# Mutating a nanobody against a Paenibacillus TetR domain

The surface this nanobody covered was a stretch of helix, the loop after it and the start of the next helix, a patch mixing charged, polar and hydrophobic side chains. It belongs to a TetR-family transcriptional regulator from Paenibacillus yonginensis, annotated as containing a Firmicutes-type C-terminal domain.

Target sequence: MILKDALPQGRITGTGSLRTVVQTVFDVLARFRQYMTHPGNSRFEPLFEIAMQKQLYNLLLEWLSGETTNSPDKVETTAVVASWGIFGAAVQWSRDPLHSTSEMMVHRVSEVAAAALAPVLGE

Starting nanobody: EVQLVESGGGVVQPGGSLRLSCVASRIIFSSTIYAWYRQTPGNQRDWLATINSNGKTNYADSVKGRFTVSRDNAKNTVYLQMNSLRPEDTALYYCRDLRDSYWGQGTLVTVSS

Backbone model:
Amino acid sequence: MILKDALPQGRITGTGSLRTVVQTVFDVLARFRQYMTHPGNSRFEPLFEIAMQKQLYNLLLEWLSGETTNSPDKVETTAVVASWGIFGAAVQWSRDPLHSTSEMMVHRVSEVAAAALAPVLGE
Amino acid sequence: EVQLVESGGGVVQPGGSLRLSCVASRIIFSSTIYAWYRQTPGNQRDWLATINSNGKTNYADSVKGRFTVSRDNAKNTVYLQMNSLRPEDTALYYCRDLRDSYWGQGTLVTVSS
């Protein structure tokens, strides 16, 4: 699994490894965009995007479930929102031919994601 | 195609113990997160305990210290050890696969004199 392979322990363990996952999502989508400029490849875009978001959701779900005494409902909702937010920002960024650097966007997205996760992690 | 089958429910006196089992039919049992819930008639399902793929556990305050969740990956089984049972623990108990949001059919626990 692409996202899992980018992590030293195969899972998210804190804000540092969260940033690593976010950076990996941005890098993979940038590379995928170069591939999708080829005629005939665009039909696979929805499948790739769904798989990437699902991987991100699973990594977040695993992390949050091990770090909190909150109910699974709150943990699941937080993981859903954060994974779609990170993924959506990366997709939008990757499609803009005038986008900022991935480092700048990864920094911004990671700060927003950390804020979204804080209520579950701070408990 | 995932099936979760709970067992071990029954009738027990207050102060007694029961061990519930949840057998998963998936060959990828070790890569998912399981939780136990319970439900009384007319109410929503209440979360009790979670065990992640690394064996870390979390508990609702209402059962902490009395209930213990564990897993045996070799048997594709999750357990809920319930000690010091009280009449208010009477409920239908479910296990759930959190990764794919699959539920078992439940096993009934009745705590009565």

All structures and outcomes here were computed, and none was checked at the bench. Numbering runs sequentially along each chain, without an antibody scheme.

At the start, the nanobody's Ile33 in CDR1 lay against target Leu61, Glu62 and Ser65. CDR2 reached from target Glu62 into the loop, and framework Trp47 covered target Asn70, Ser71 and Pro72. In CDR3, Arg96 and Asp100 formed salt bridges with target Glu76 and Lys54, respectively. Each mutant was made from, and compared with, the best design up to that point, which I call the template.

## Arg99→Asn

Placed in the starting nanobody, Arg99→Asn shifted predicted binding favorably. This CDR3 arginine had rested against target Asn58 while its backbone hydrogen-bonded to target Lys54. Asparagine kept the backbone bond and added a hydrogen bond to that Asn58, although binder Lys56 lost its salt bridge to target Glu67. A neutral side chain may suit the neighborhood of a lysine better than another positive charge. This mutant became the template.

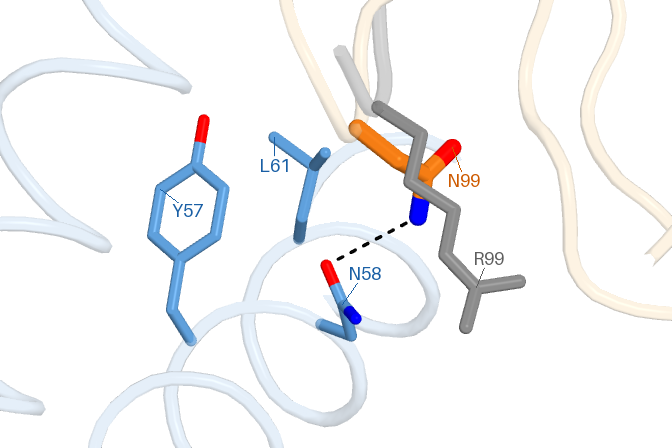
Arg99→Asn beside target Tyr57, Asn58 and Leu61, with the old side chain gray, the new one orange and target residues blue. Dashes in these pictures mark polar contacts in a single prediction; the text follows the consensus of the predictions, so the two can differ.

## Ser53→Asn

Applied to the template, Ser53→Asn was essentially binding-neutral in the model. The CDR2 serine had hydrogen-bonded to target Glu62 through both side chain and backbone. Asparagine kept a side-chain bond and replaced the backbone one with packing, while binder Arg96 gained a salt bridge to target Asp73. Either small polar residue seemed adequate, and serine stayed.

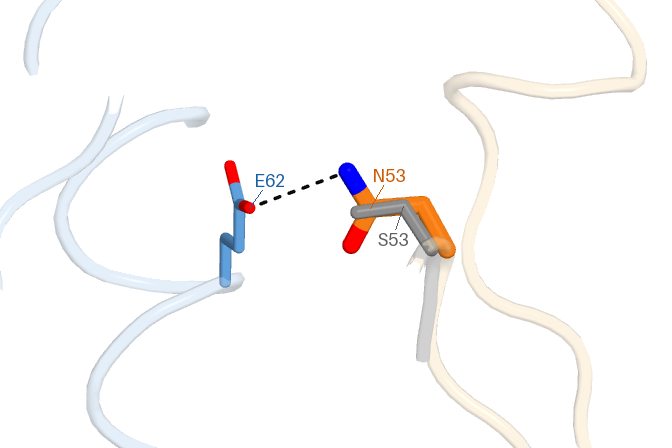
Ser53→Asn with target Glu62.

## Asp100→Phe

Under Asp100→Phe, predicted binding was far worse. The CDR3 aspartate had paired with target Lys54, and with phenylalanine there, the complex could no longer be modelled reliably. Losing the charge pair is a plausible cause, though the bulky ring could also have contributed.

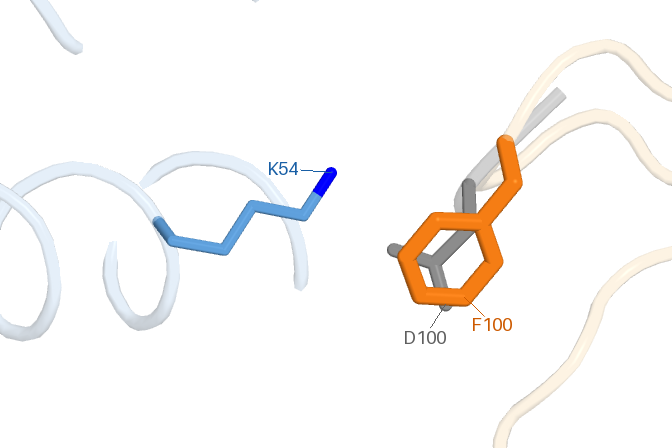
Asp100→Phe with target Lys54.

## Ser31→Gly

The computed effect of Ser31→Gly on binding was about neutral. Neither residue at this CDR1 position made consistent contact with the target, so removing the side chain probably gave up little. Binder Asn99 picked up packing against target Leu61, but the template stayed as it was.

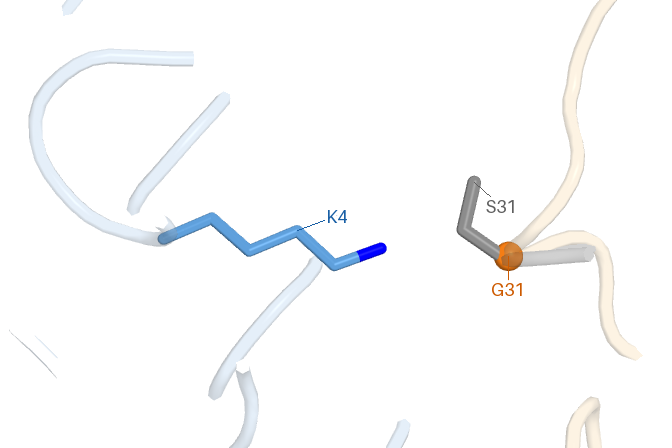
Ser31→Gly with target Lys4.

## Ser30→Arg

With Ser30→Arg, the complex was expected to form about as readily as before. Like the serine it replaced in CDR1, the long, charged arginine found no lasting partner on the target. It was not kept.

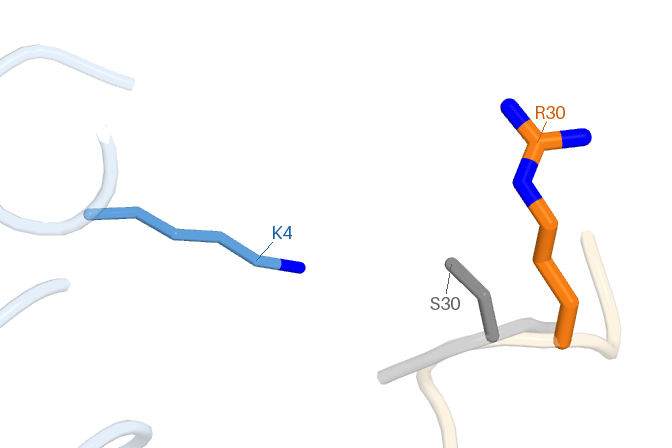
Ser30→Arg with target Lys4.

## Asn99→Ile

My read on Asn99→Ile, going by the prediction: probably a loss in affinity. The backbone bond to target Lys54 survived, but the hydrogen bond to target Asn58 became simple packing. Binder Ile33 regained contact with target Ser65, which did not compensate. Isoleucine branches close to the backbone, and that shape may have fitted poorly here.

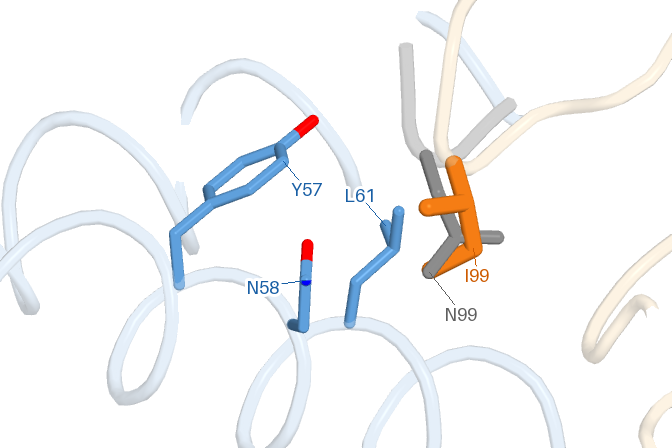
Asn99→Ile with target Tyr57, Asn58 and Leu61.

## Ile33→His

Put into the template, Ile33→His shifted predicted binding sharply for the worse. Isoleucine had packed against target Leu61 and Glu62, whereas the histidine mutant yielded no trustworthy arrangement of the two proteins. I suspect a flat, polar ring was a poor substitute for a compact aliphatic group beside that leucine.

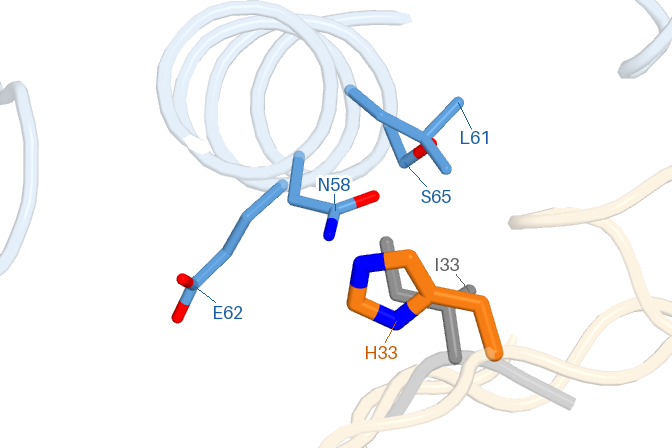
Ile33→His with target Asn58, Leu61, Glu62 and Ser65.

## Asn52→Tyr

In the model, Asn52→Tyr disfavored binding. The CDR2 asparagine had leaned on target Glu62, and tyrosine lay against Ser65 instead. Binder Lys56 lost its hold on target Gly66, and Trp47 lost target Ser71. New hydrogen bonds from binder Tyr37 to target Asp73 and binder Ser101 to target Glu76 did not make up for it. The ring may have been too large for this spot.

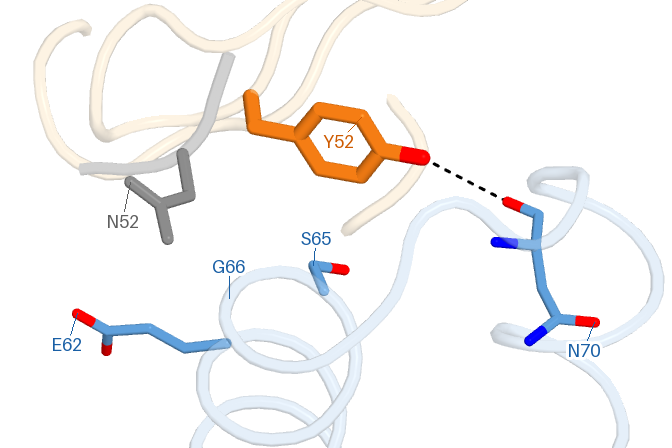
Asn52→Tyr with target Glu62, Ser65, Gly66 and Asn70.

## Ile33→Ser

Under Ile33→Ser, modelled binding was worse. Serine hydrogen-bonded to target Glu62 through side chain and backbone, but gave up the packing on Leu61 and Glu62. CDR2 also gained contacts, including the salt bridge from Lys56 to target Glu67. The extra polar interactions apparently could not replace a fitted hydrophobic contact.

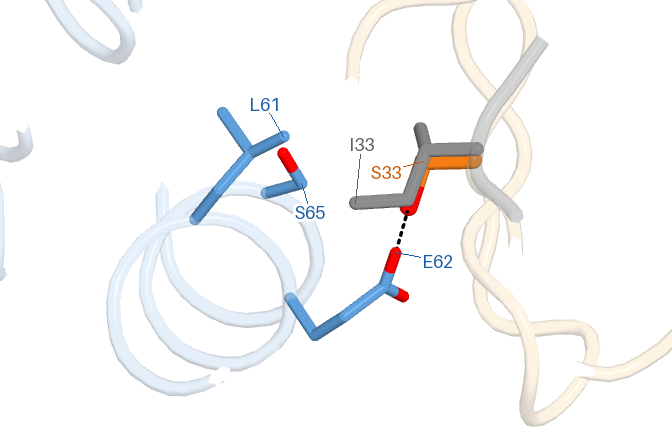
Ile33→Ser with target Leu61, Glu62 and Ser65.

## Asn99→Met

The predicted effect of Asn99→Met was roughly neutral. Methionine kept the backbone bond to target Lys54 and packed on target Asn58 instead of hydrogen-bonding to it. Isoleucine had made the same contacts and fared worse, so that hydrogen bond looked dispensable if the replacement was neutral and flexible. Asparagine remained.

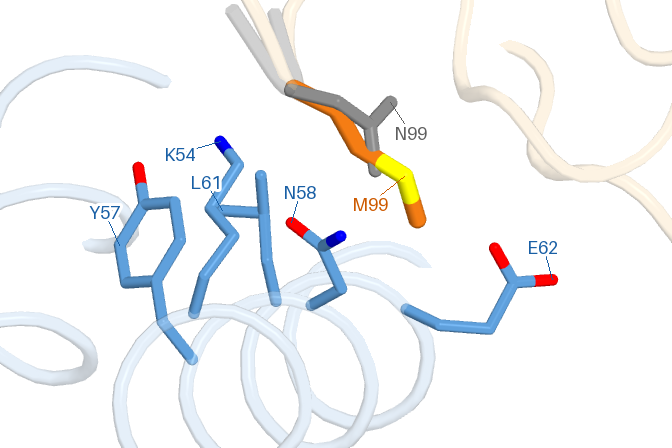
Asn99→Met with target Lys54, Tyr57, Asn58, Leu61 and Glu62.

## Asn52→Leu

After Asn52→Leu, the complex was predicted to form more readily. The side chain's contact moved from target Glu62 to Ser65. Binder Asn99 gained packing on target Leu61, while Lys56 stopped packing on target Gly66. Leucine is close to asparagine in size, so it probably offered a nonpolar surface without tyrosine's bulk. This mutant became the template.

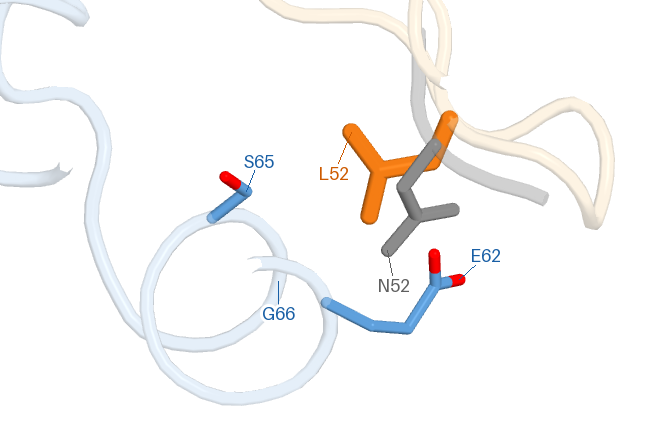
Asn52→Leu with target Glu62, Ser65 and Gly66.

## Leu52→Phe

Here's how I read the prediction for Leu52→Phe: probably a large loss in affinity. Phenylalanine still touched target Ser65 and extended to Gly66, but binder Asn58 lost its packing on target Thr69. Both aromatics tried here fared poorly, suggesting that a ring disturbed how CDR2 sat at the helix end.

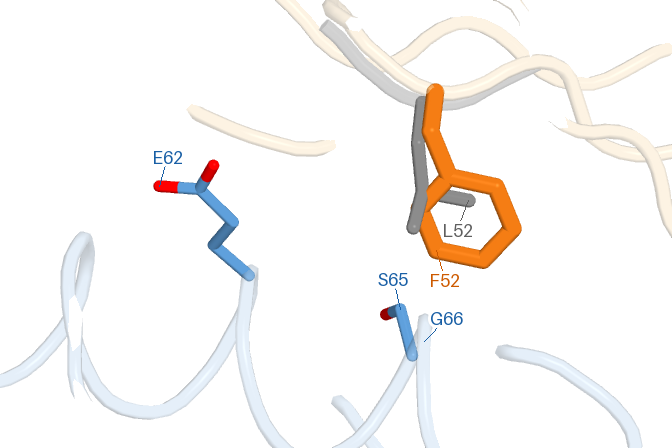
Leu52→Phe with target Glu62, Ser65 and Gly66.

## Arg96→Leu

Introduced into the template, Arg96→Leu left predicted binding about where it was. The salt bridge to target Glu76 disappeared, and leucine made no regular contact. Meanwhile, binder Tyr37 hydrogen-bonded to target Asp73 and Leu98 packed on target Leu61. Either those gains offset the loss or the bridge was worth little. Arginine stayed.

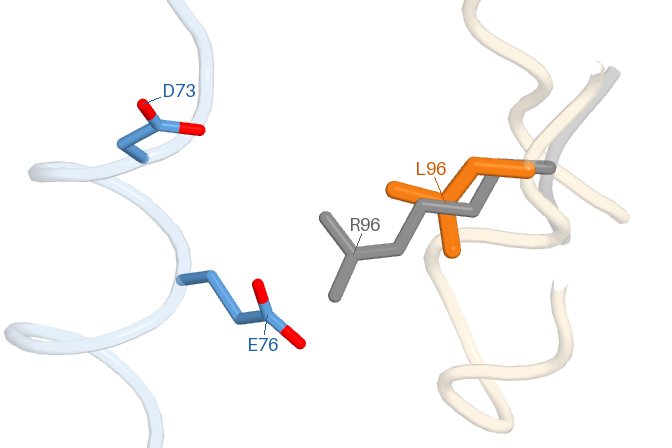
Arg96→Leu with target Asp73 and Glu76.

## Tyr34→Phe

Applied to the template, Tyr34→Phe favored binding in the prediction. Neither ring at this CDR1 position had any persistent target contact. Elsewhere, framework Tyr37 gained a hydrogen bond to target Asp73, and binder Leu98 gained packing on target Glu76. Removing the hydroxyl may have adjusted the nanobody internally, but the contacts did not reveal how. This mutant became the template.

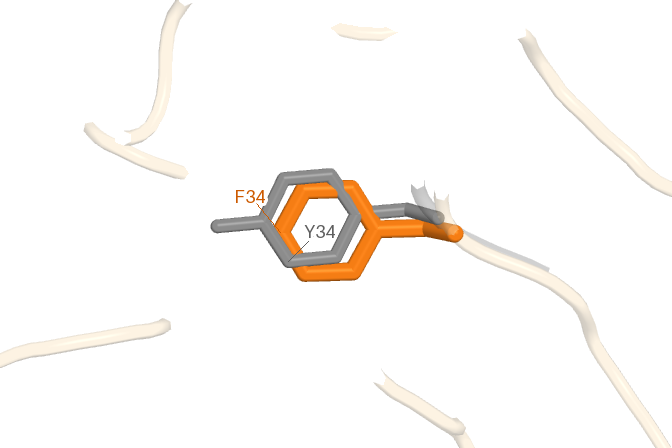
Tyr34→Phe, with no target residue near enough to be drawn.

## Leu98→Met

With Leu98→Met, computed binding was worse. The CDR3 leucine had bridged the helices, touching target Leu61, Pro72 and Glu76, with a backbone hydrogen bond to Tyr57. Methionine kept all of this except Leu61, and binder Ser101 gained a hydrogen bond to target Glu76. Leucine's forked end probably filled the space better.

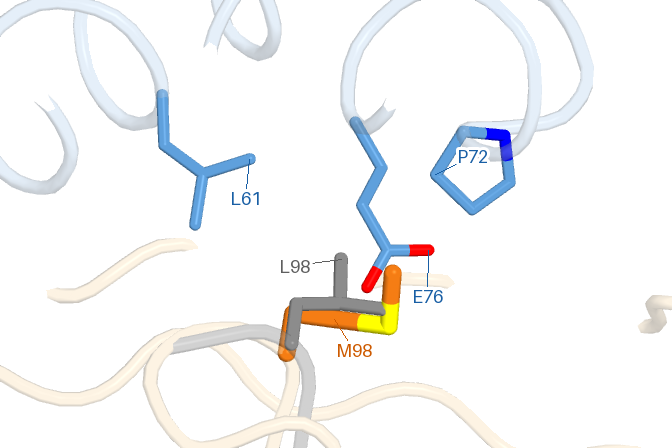
Leu98→Met with target Leu61, Pro72 and Glu76.

## Lys56→Gly

The effect of Lys56→Gly on modelled binding was detrimental. The CDR2 lysine had hydrogen-bonded to the backbone of target Gly66, and glycine offered no replacement. Binder Trp47 also lost target Asn70, and Leu98 lost target Glu76. Lysine may have anchored this edge, though glycine could also have loosened CDR2.

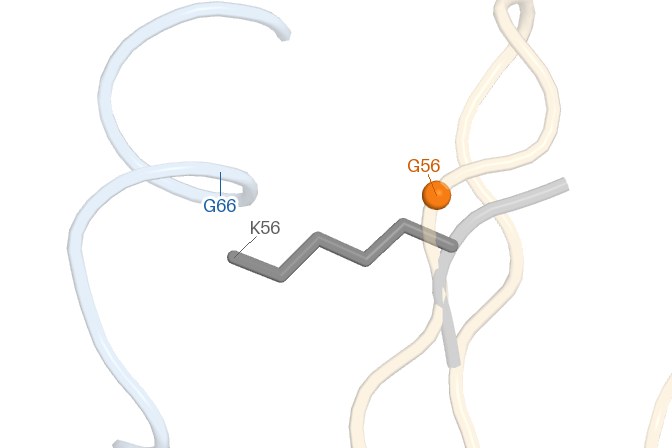
Lys56→Gly with target Gly66.

## Ile33→Phe

Carrying Ile33→Phe, the nanobody was expected to form its complex less readily. Phenylalanine touched target Leu61 and Glu62 as isoleucine had, and binder Leu52 and Tyr37 gained packing. However, binder Leu98 lost target Tyr57 and Glu76, and binder Asn58 lost target Thr69. The larger ring seemingly shifted the fit, so hydrophobicity alone was not enough.

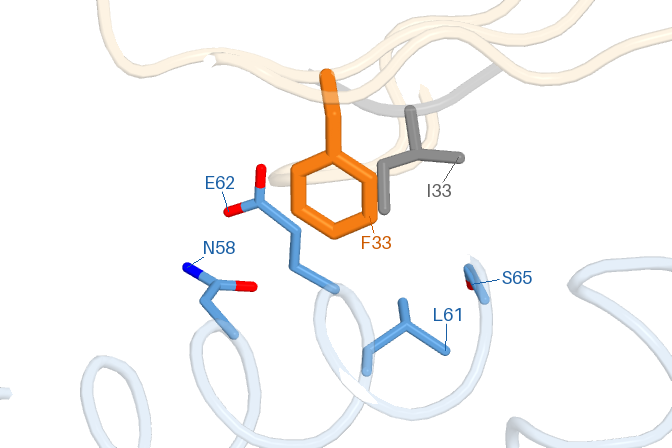
Ile33→Phe with target Asn58, Leu61, Glu62 and Ser65.

## Leu98→Pro

My take on Leu98→Pro from the model: probably weaker affinity. Proline retained the backbone bond to target Tyr57 and the packing on Leu61 and Glu76, but no longer reached Pro72. Binder Trp47 lost target Asn70 and Ser71, and CDR2's hydrogen bonds rearranged. Like methionine, proline covered only part of leucine's footprint, which likely explains the decline.

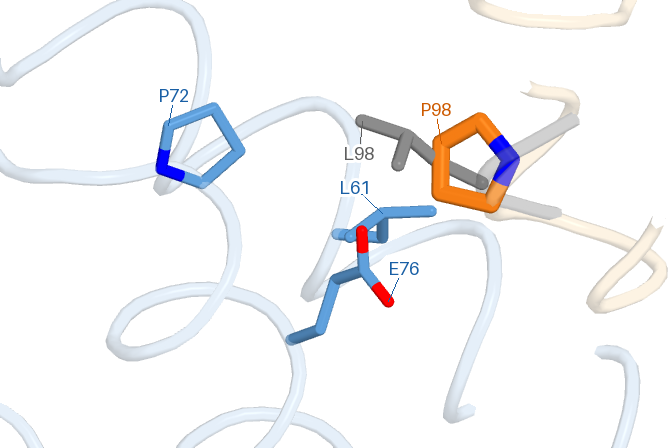
Leu98→Pro with target Leu61, Pro72 and Glu76.

## Ala35→Asp

Placed in the template, Ala35→Asp shifted predicted binding unfavorably. The CDR1 alanine had only grazed target Pro72, whereas aspartate packed against it. The hydrogen bonds from binder Tyr37 to target Asp73 and from Leu98's backbone to target Tyr57 vanished. A carboxylate was probably unwelcome against a nonpolar ring with acidic residues nearby.

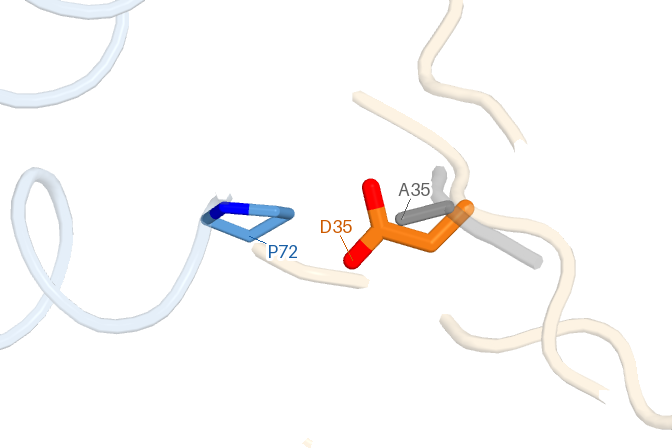
Ala35→Asp with target Pro72.

## The resulting design

The best design overall was Tyr34→Phe/Asn52→Leu/Arg99→Asn. Its predicted binding was far better than the starting nanobody's, and its interface was modelled with confidence.

Final sequence: EVQLVESGGGVVQPGGSLRLSCVASRIIFSSTIFAWYRQTPGNQRDWLATILSNGKTNYADSVKGRFTVSRDNAKNTVYLQMNSLRPEDTALYYCRDLNDSYWGQGTLVTVSS

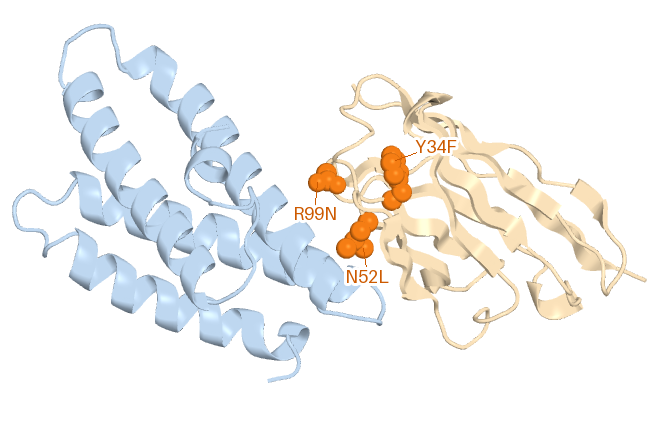
The whole final complex, with the target pale blue, the binder pale orange and side chains that differ from the start as orange spheres.

## What this target wants

The predictions favored closely fitted aliphatic side chains on the binder: Ile33 against target Leu61 and Glu62, Leu52 against Ser65, and Leu98 spanning Leu61, Pro72 and Glu76. Around these, they favored Asp100 opposite target Lys54, Lys56 reaching the Gly66 backbone, and neutral asparagine or methionine at binder position 99. Phenylalanine was preferred over tyrosine at 34, apparently indirectly.

Binder Trp47 and Asn58 covered the target's loop, and Tyr37 bonded to target Asp73, but none was mutated, so their importance remained untested. Binder positions 30, 31, 53 and 96 tolerated the substitutions tried.

In the binder, the models argued against rings at 33, 52 and 100, serine at 33, aspartate at 35, glycine at 56, methionine or proline at 98, and isoleucine at 99. Above all, they favored side chains that filled their own space without costing contacts elsewhere.